# Antibody edits against an HPr family phosphocarrier protein

The target was an HPr family phosphocarrier protein from Eubacteriales.

Target sequence: MITRKMVVNIKEDSEGKLPVAMFVQVASRFDSKIYLELEDKKINAKSIMGMMSLPFYANEELLVSCEGADEAEAIETIEEFLQS

Starting antibody Fv, numbered sequentially along each chain: VH: EVQLQQSGPELVQPGASVKISCKTSGYTFTDEDMHWVKQSHGKSLEWIGGIEPELGIISYKQSFKDKATLTVDKSSSTAYMELNSLTSEDSAVYYCATRMFVYWGQGTLVTVSA VL: DILLTQSPAILSVSPGERVSFSCRASQSISNVLHWFQQRINGSPRLLIEYTDSLESGIPSRFSGSGSGTDFTLTINSVESEDIADYYCQQLLQLPLTFGSGTKLEIK

Here is the predicted structure of the unmutated complex.
Amino acid sequence: MITRKMVVNIKEDSEGKLPVAMFVQVASRFDSKIYLELEDKKINAKSIMGMMSLPFYANEELLVSCEGADEAEAIETIEEFLQS
Amino acid sequence: EVQLQQSGPELVQPGASVKISCKTSGYTFTDEDMHWVKQSHGKSLEWIGGIEPELGIISYKQSFKDKATLTVDKSSSTAYMELNSLTSEDSAVYYCATRMFVYWGQGTLVTVSA
Amino acid sequence: DILLTQSPAILSVSPGERVSFSCRASQSISNVLHWFQQRINGSPRLLIEYTDSLESGIPSRFSGSGSGTDFTLTINSVESEDIADYYCQQLLQLPLTFGSGTKLEIK
Repeated sequence: MITRKMVVNIKEDSEGKLPVAMFVQVASRFDSKIYLELEDKKINAKSIMGMMSLPFYANEELLVSCEGADEAEAIETIEEFLQS
Repeated sequence: EVQLQQSGPELVQPGASVKISCKTSGYTFTDEDMHWVKQSHGKSLEWIGGIEPELGIISYKQSFKDKATLTVDKSSSTAYMELNSLTSEDSAVYYCATRMFVYWGQGTLVTVSA
Repeated sequence: DILLTQSPAILSVSPGERVSFSCRASQSISNVLHWFQQRINGSPRLLIEYTDSLESGIPSRFSGSGSGTDFTLTINSVESEDIADYYCQQLLQLPLTFGSGTKLEIK
């Protein structure tokens, strides 16, 4: 399992929020379990119900965890998405 | 092999309630959302709501918020949808679906007789 | 709510013909549009995710295209087993919504 702290860097035309549907698409490419932790909440990155329950704003810190055979590729891809 | 097995058809009177089960196997139940979908005869599919089974996060389409109640039993890997105060407009086939609608149950026919 | 409008309601074609199904969204949904097939007495079956990603086990004669508000499902050579209703679905935002469907008939 790899856990990494990430800061959300969202383009201005997303209204300063994580584009959840696109994030879930990216996360769903991987077999690894992927979780985001924000404050005291832990959300499955592949869950529309979970990911759409909270807004994820620019400059927020997240703990991201990836666990599985492709965890190394998953964590790097998630970081690229969040920092693009 | 992933399977979603729904409970059998229901014939009920107006005003009654029904609870449809969706028993799952072949995947880790808590890893995926469970969605419920209504299909009236000759009509399109309508999303009712979804539940994230580990944390219990639920969302309903507004028109179903007072009609449907979604629950899960993690120990039996089973999702439930209860429909209350049934009317003839609730007569439909109801589906459960998981893994972003990759896997579907066989459907449960609910018929509300006058 | 995001309305998905499918047209036409019925497509009637001969075996081997190329057929296209249209789905139009009431607002941009980027590429977050999925396609389903439903045979008589069957459950819906996912064909295509995210506009153009073919689901595992779906024949390559199925393809998808489009973006924003206009999306197309194509069968490049229709077979008799393709007789079904076809639905689009958006997953950009809640509530999730489906199109009205297009029925494919074989002459």

Every structure and outcome here was computed, and none was confirmed by experiment.

## 1. Heavy G50L + light L91W

Heavy G50L + light L91W yielded a far looser predicted binder than the start. Heavy G50 (CDR-H2) had grazed target M49, and light L91 (CDR-L3) target A21, I48 and M52. The variant could not be placed reliably, perhaps because one or both larger side chains crowded the interface.

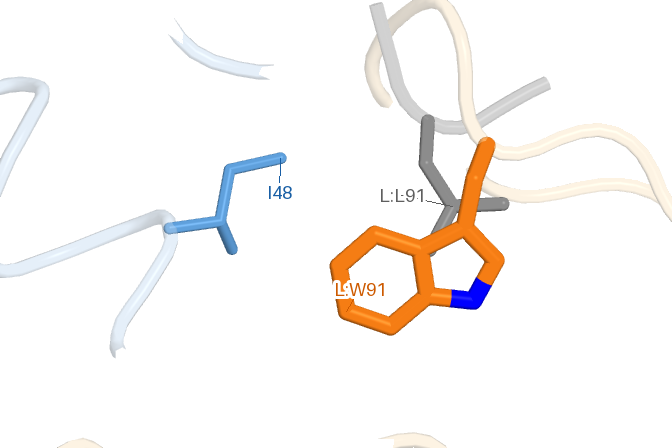
Light L91W near target I48, with the old side chain gray, the new one orange and target residues blue. Here and below, any dashes link polar atoms that lie close in one sampled model; a bond that most other predictions lack is treated as absent in the text.

## 2. Heavy H35Y + I51M

Under heavy H35Y + I51M, the predicted interface became neither stronger nor weaker. In CDR-H1, tyrosine packed against target M49, which histidine had only brushed, while heavy 51 (CDR-H2) remained marginal. Heavy I57 exchanged target M49 for S53, so packing seemed merely redistributed. The starting design was kept.

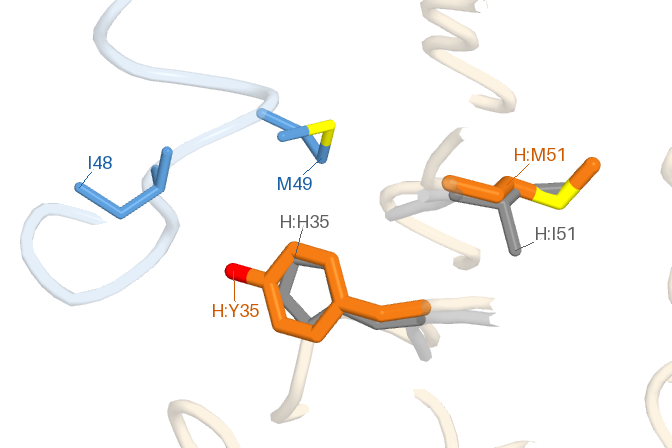
Heavy H35Y + I51M with target I48 and M49.

## 3. Heavy D33N + L55M

Against the start, heavy D33N + L55M lost heavily on predicted affinity. Heavy D33 (CDR-H1) had hydrogen-bonded to target S47 and the backbone of I48 and M49, whereas heavy L55 (CDR-H2) only skimmed target K42 and I43. No dependable pose emerged. A carboxylate suits hydroxyl and backbone NH donors, making its loss the likelier cause.

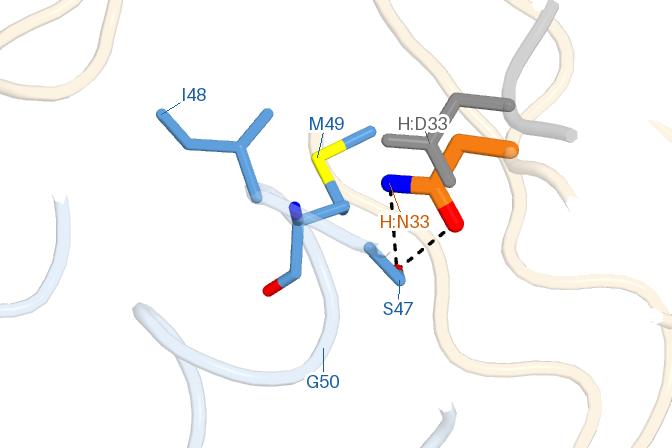
Heavy D33N with target S47, I48, M49 and G50.

## 4. Heavy D33K + light V32P

Engineered into the starting design, heavy D33K + light V32P greatly loosened predicted binding. Lysine replaced the hydrogen-bond acceptor with a long, positive donor, and proline replaced a CDR-L1 valine that had rested against target A21 and M22. Either could explain the unresolved binding mode.

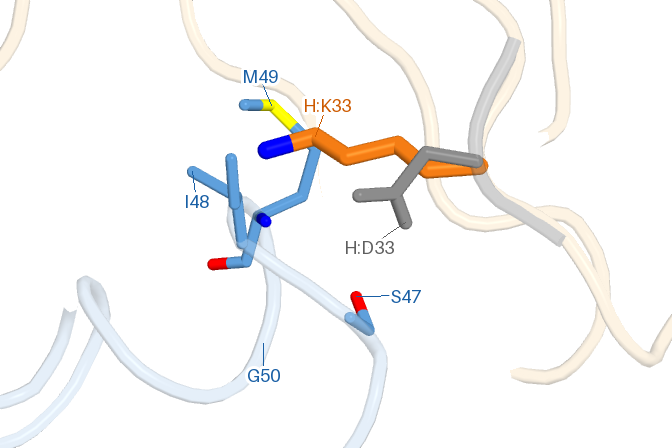
Heavy D33K, laid onto the earlier design's pose, with target S47, I48, M49 and G50.

## 5. Heavy D33S + I51P

The predicted outcome for heavy D33S + I51P, relative to the start, was a large loss. The complex was again uncertain. Serine was probably too short to reproduce the aspartate's hydrogen bonds, although proline at the barely contacting heavy 51 could also have distorted CDR-H2.

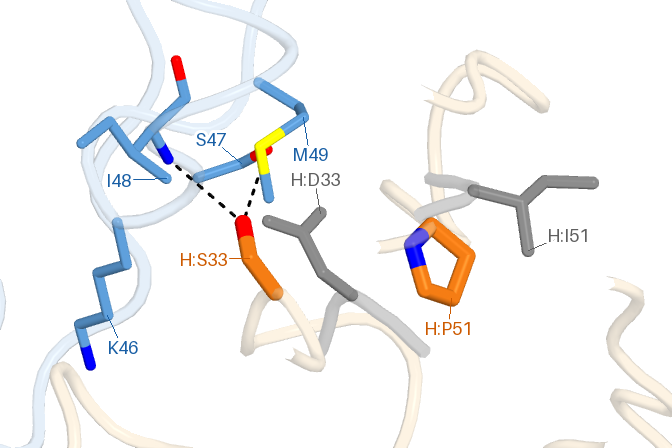
Heavy D33S + I51P with target K46, S47, I48 and M49.

## 6. Heavy L55F + light L96F

Heavy L55F + light L96F yielded a tighter predicted binder. Heavy F55 lay against target Y35, K42 and I43, a strand surface that leucine had scarcely reached. Light F96 (CDR-L3) covered target I48, M49 and M52, where leucine had made no stable contact.

Heavy E54 gained packing and a hydrogen bond with target Y35, and heavy H35 met target M49 as heavy I57 and light L94 withdrew from it. The flat rings plausibly filled nonpolar gaps, though their contributions were not separated. This became the best design so far.

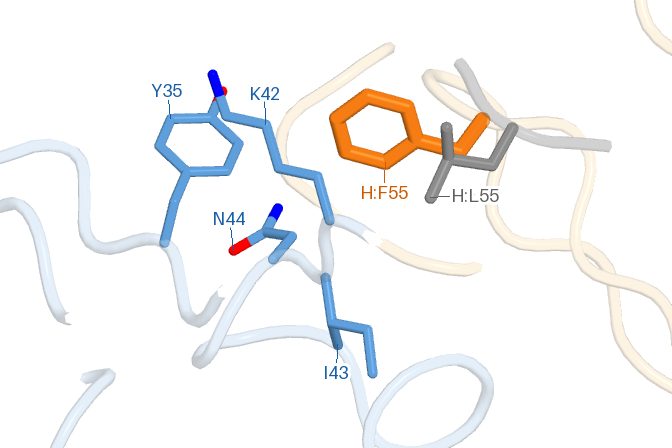
Heavy L55F with target Y35, K42, I43 and N44.

## 7. Heavy F55N + light F96W

Under heavy F55N + light F96W, the predicted interface became much weaker than in the best design so far. Small, polar asparagine only grazed target K42, and tryptophan kept target I48 and M49 but lost M52. Heavy E54 also released target Y35, and heavy I57 target G50. Both sites apparently fitted phenylalanine better.

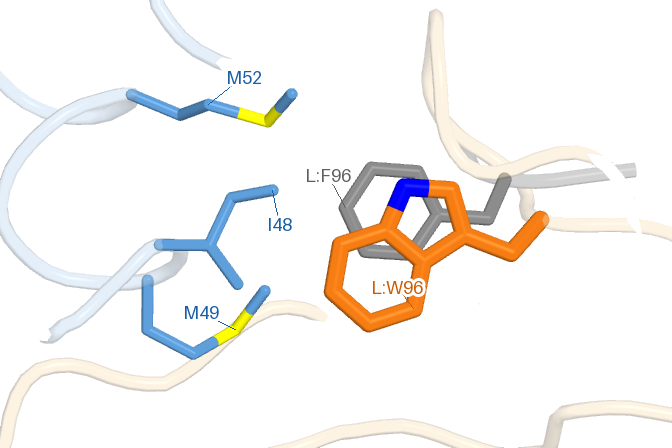
Light F96W with target I48, M49 and M52.

## 8. Heavy F55Y + light Y50T

Against the best design so far, heavy F55Y + light Y50T lost on predicted affinity. Heavy Y55 made only glancing contact with target Y35 and K42, and the heavy E54 contacts disappeared, suggesting that the added hydroxyl fitted poorly. In CDR-L2, light Y50 had spanned target A21, M22 and Q25 and hydrogen-bonded to the A21 backbone. The shorter threonine reached only Q25, albeit with a hydrogen bond.

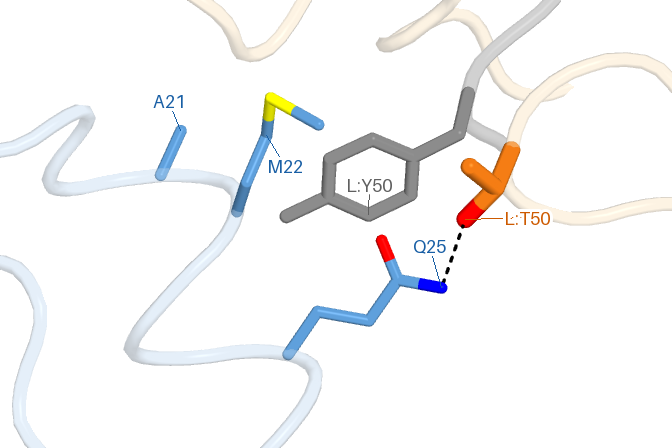
Light Y50T with target A21, M22 and Q25.

## 9. Heavy G56I + light L91I

Engineered into the best design so far, heavy G56I + light L91I tightened predicted binding. Heavy 56 (CDR-H2) had no stable target contact before or after, light 91 still only brushed target A21, I48 and M52, and light Y50 lost its packing against target M22. The contacts did not explain the gain. Both edits were carried forward.

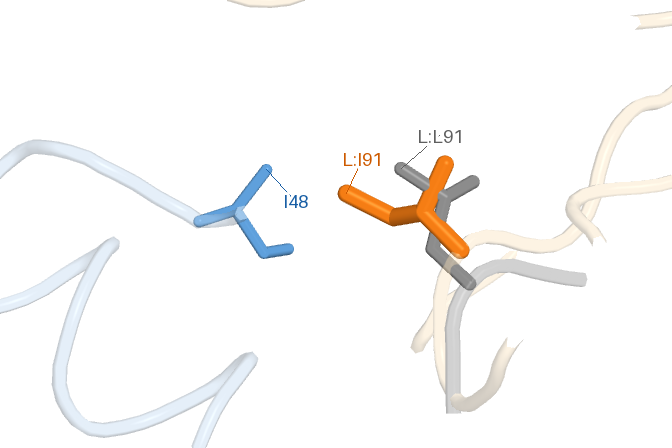
Light L91I near target I48.

## 10. Heavy D33Y + light I91Y

The predicted outcome for heavy D33Y + light I91Y, relative to the best design so far, was a large loss. No credible pose remained. One bulky ring replaced the aspartate bonded to target S47, I48 and M49, and another replaced a lightly contacting isoleucine, so both lost hydrogen bonds and crowding were plausible.

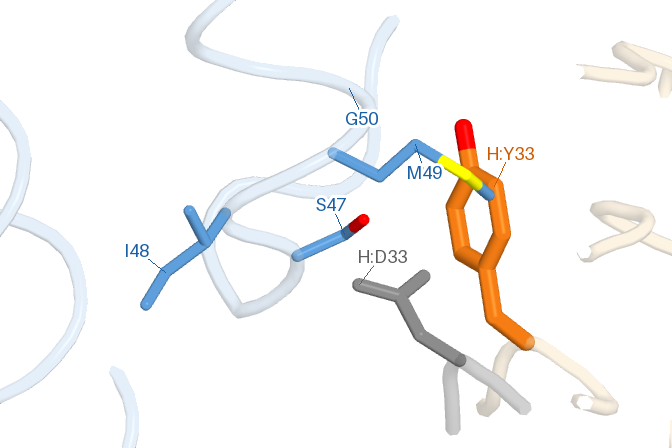
Heavy D33Y with target S47, I48, M49 and G50.

## 11. Heavy E52D + light Q93G

Heavy E52D + light Q93G yielded a predicted binder equivalent to the best design so far. In CDR-H2, the shorter acid hydrogen-bonded to target S47, which glutamate had only skimmed, while light 93 (CDR-L3) stayed at the fringe of target M52. Heavy D31 regained a backbone hydrogen bond with target N44, and heavy F55 its packing on I43, without evident benefit. Neither edit was kept.

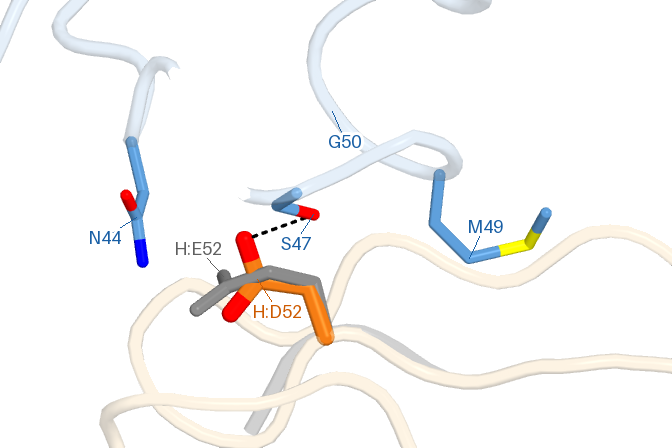
Heavy E52D with target N44, S47, M49 and G50.

## 12. Heavy E32H + E52D

Under heavy E32H + E52D, the predicted interface was essentially unchanged in strength. Histidine in CDR-H1 grazed target K46, where glutamate had lacked a stable contact. The hydrogen bonds to target S47 and N44 reappeared, perhaps only repaying the cost of displacing water. The round 9 design stood.

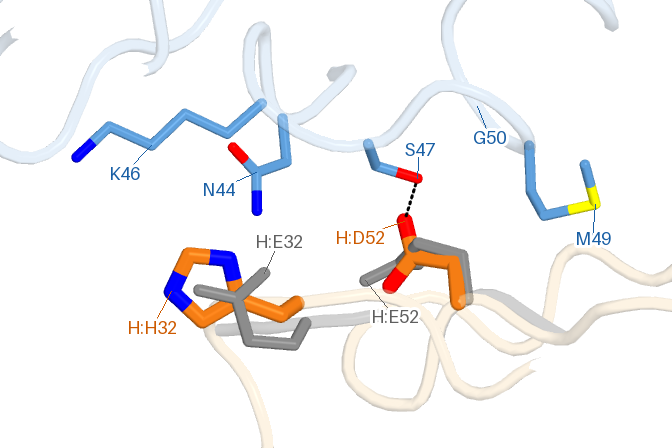
Heavy E52D + E32H with target N44, K46, S47, M49 and G50.

## 13. Heavy M100F + light I91Y

Against the best design so far, heavy M100F + light I91Y lost on predicted affinity. Phenylalanine in CDR-H3 met target I48 as methionine had, and tyrosine now packed against target A21, but one or both rigid rings may have fitted poorly. Because a pose survived with light Y91, the collapse in round 10 probably owed more to heavy D33Y.

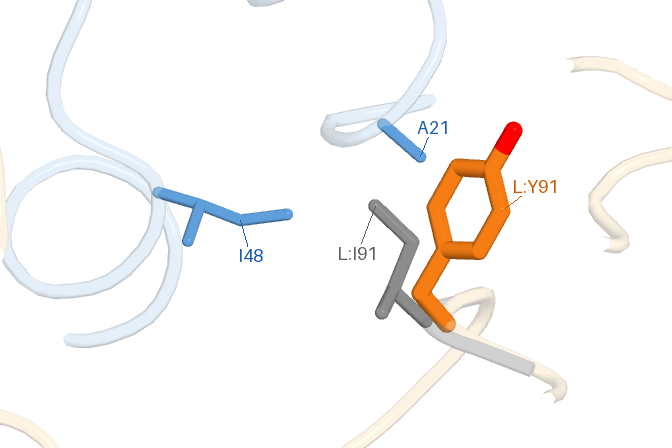
Light I91Y with target A21 and I48.

## 14. Heavy E52D + I57V

Engineered into the best design so far, heavy E52D + I57V preserved predicted binding. Aspartate again bonded to target S47, and valine retained the CDR-H2 contact with target G50, suggesting that isoleucine's extra carbon mattered little. Added contacts with target N44, I43 and M22 brought no clear advantage, and the edits were dropped.

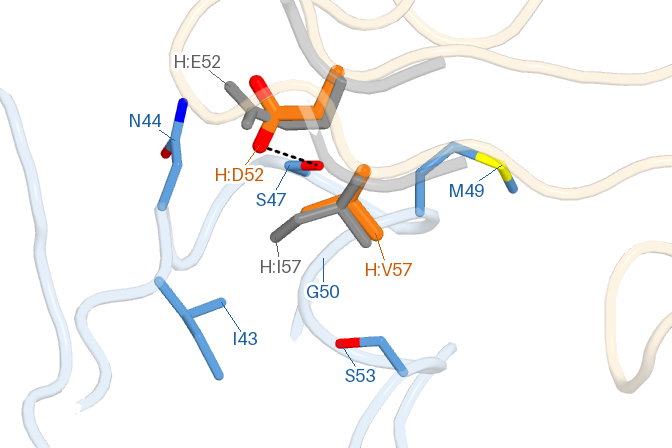
Heavy I57V + E52D with target I43, N44, S47, M49, G50 and S53.

## 15. Heavy D33W + light I91G

The predicted outcome for heavy D33W + light I91G, relative to the best design so far, was a large loss. Tryptophan could not mimic the carboxylate beside target S47, and glycine removed the side chain near target I48. Like every variant lacking heavy D33, this one had no reliable pose.

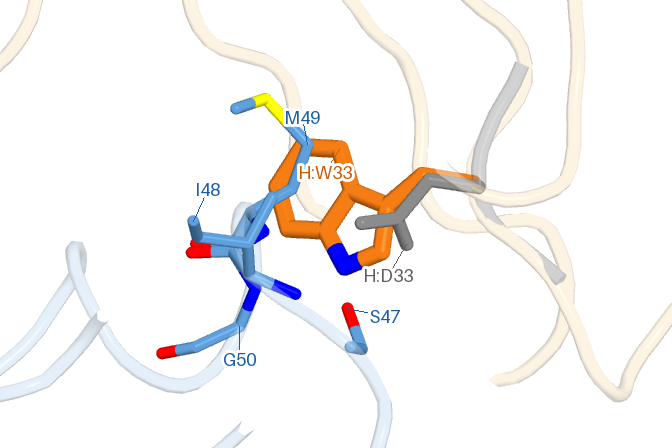
Heavy D33W, laid onto the earlier design's pose, with target S47, I48, M49 and G50.

## 16. Heavy E32H + M100Q

Heavy E32H + M100Q yielded a predicted binder on a par with the best design so far. Histidine now lay against target K46. Glutamine gave up methionine's packing on target I48 for contact with V24 and a hydrogen bond to S28, while heavy T30 and D31 gained backbone hydrogen bonds with target N44. These changes appeared to balance, and neither edit was kept.

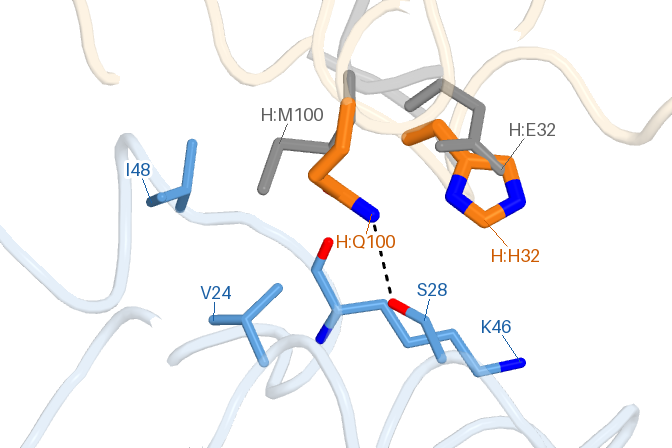
Heavy M100Q + E32H with target V24, S28, K46 and I48.

## The final design and what the predictions favor

The best design overall came from round 9 and carried heavy L55F + G56I and light L91I + L96F.

Final sequence: VH: EVQLQQSGPELVQPGASVKISCKTSGYTFTDEDMHWVKQSHGKSLEWIGGIEPEFIIISYKQSFKDKATLTVDKSSSTAYMELNSLTSEDSAVYYCATRMFVYWGQGTLVTVSA VL: DILLTQSPAILSVSPGERVSFSCRASQSISNVLHWFQQRINGSPRLLIEYTDSLESGIPSRFSGSGSGTDFTLTINSVESEDIADYYCQQILQLPFTFGSGTKLEIK

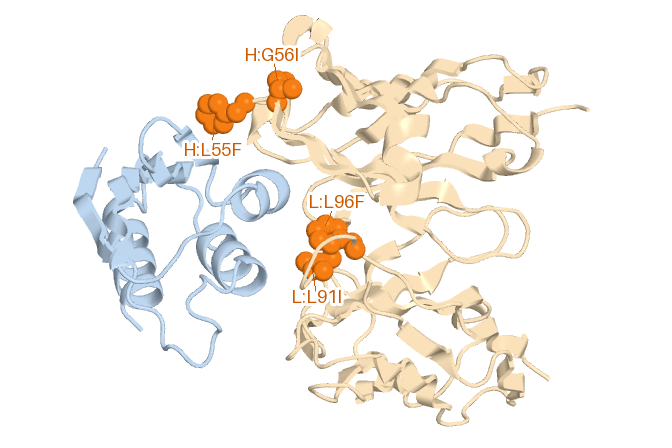
The final complex, with the target pale blue, the binder pale orange and side chains that differ from the start as orange spheres.

The predictions favored an aspartate at heavy 33, bonded to target S47 and the backbone of I48 and M49, although every replacement came with a second edit. The nonpolar patch of target I48, M49 and M52 suited phenylalanine at light 96, supported by heavy H35, W47 and M100 and light L94. The strand surface suited phenylalanine at heavy 55, with heavy E54 bonding to target Y35 and heavy D31 forming a salt bridge with target K33. Light Y50 and V32 covered the helix around target A21.

Isoleucines at heavy 56 and light 91 were favored as a pair, for reasons unknown, whereas extra polar contacts with target N44 and S47 offered little. The predictions argued against replacing heavy D33, and against the pairs that put polar groups at heavy 55, tryptophan at light 96, threonine at light 50 or aromatic bulk at light 91 and heavy 100.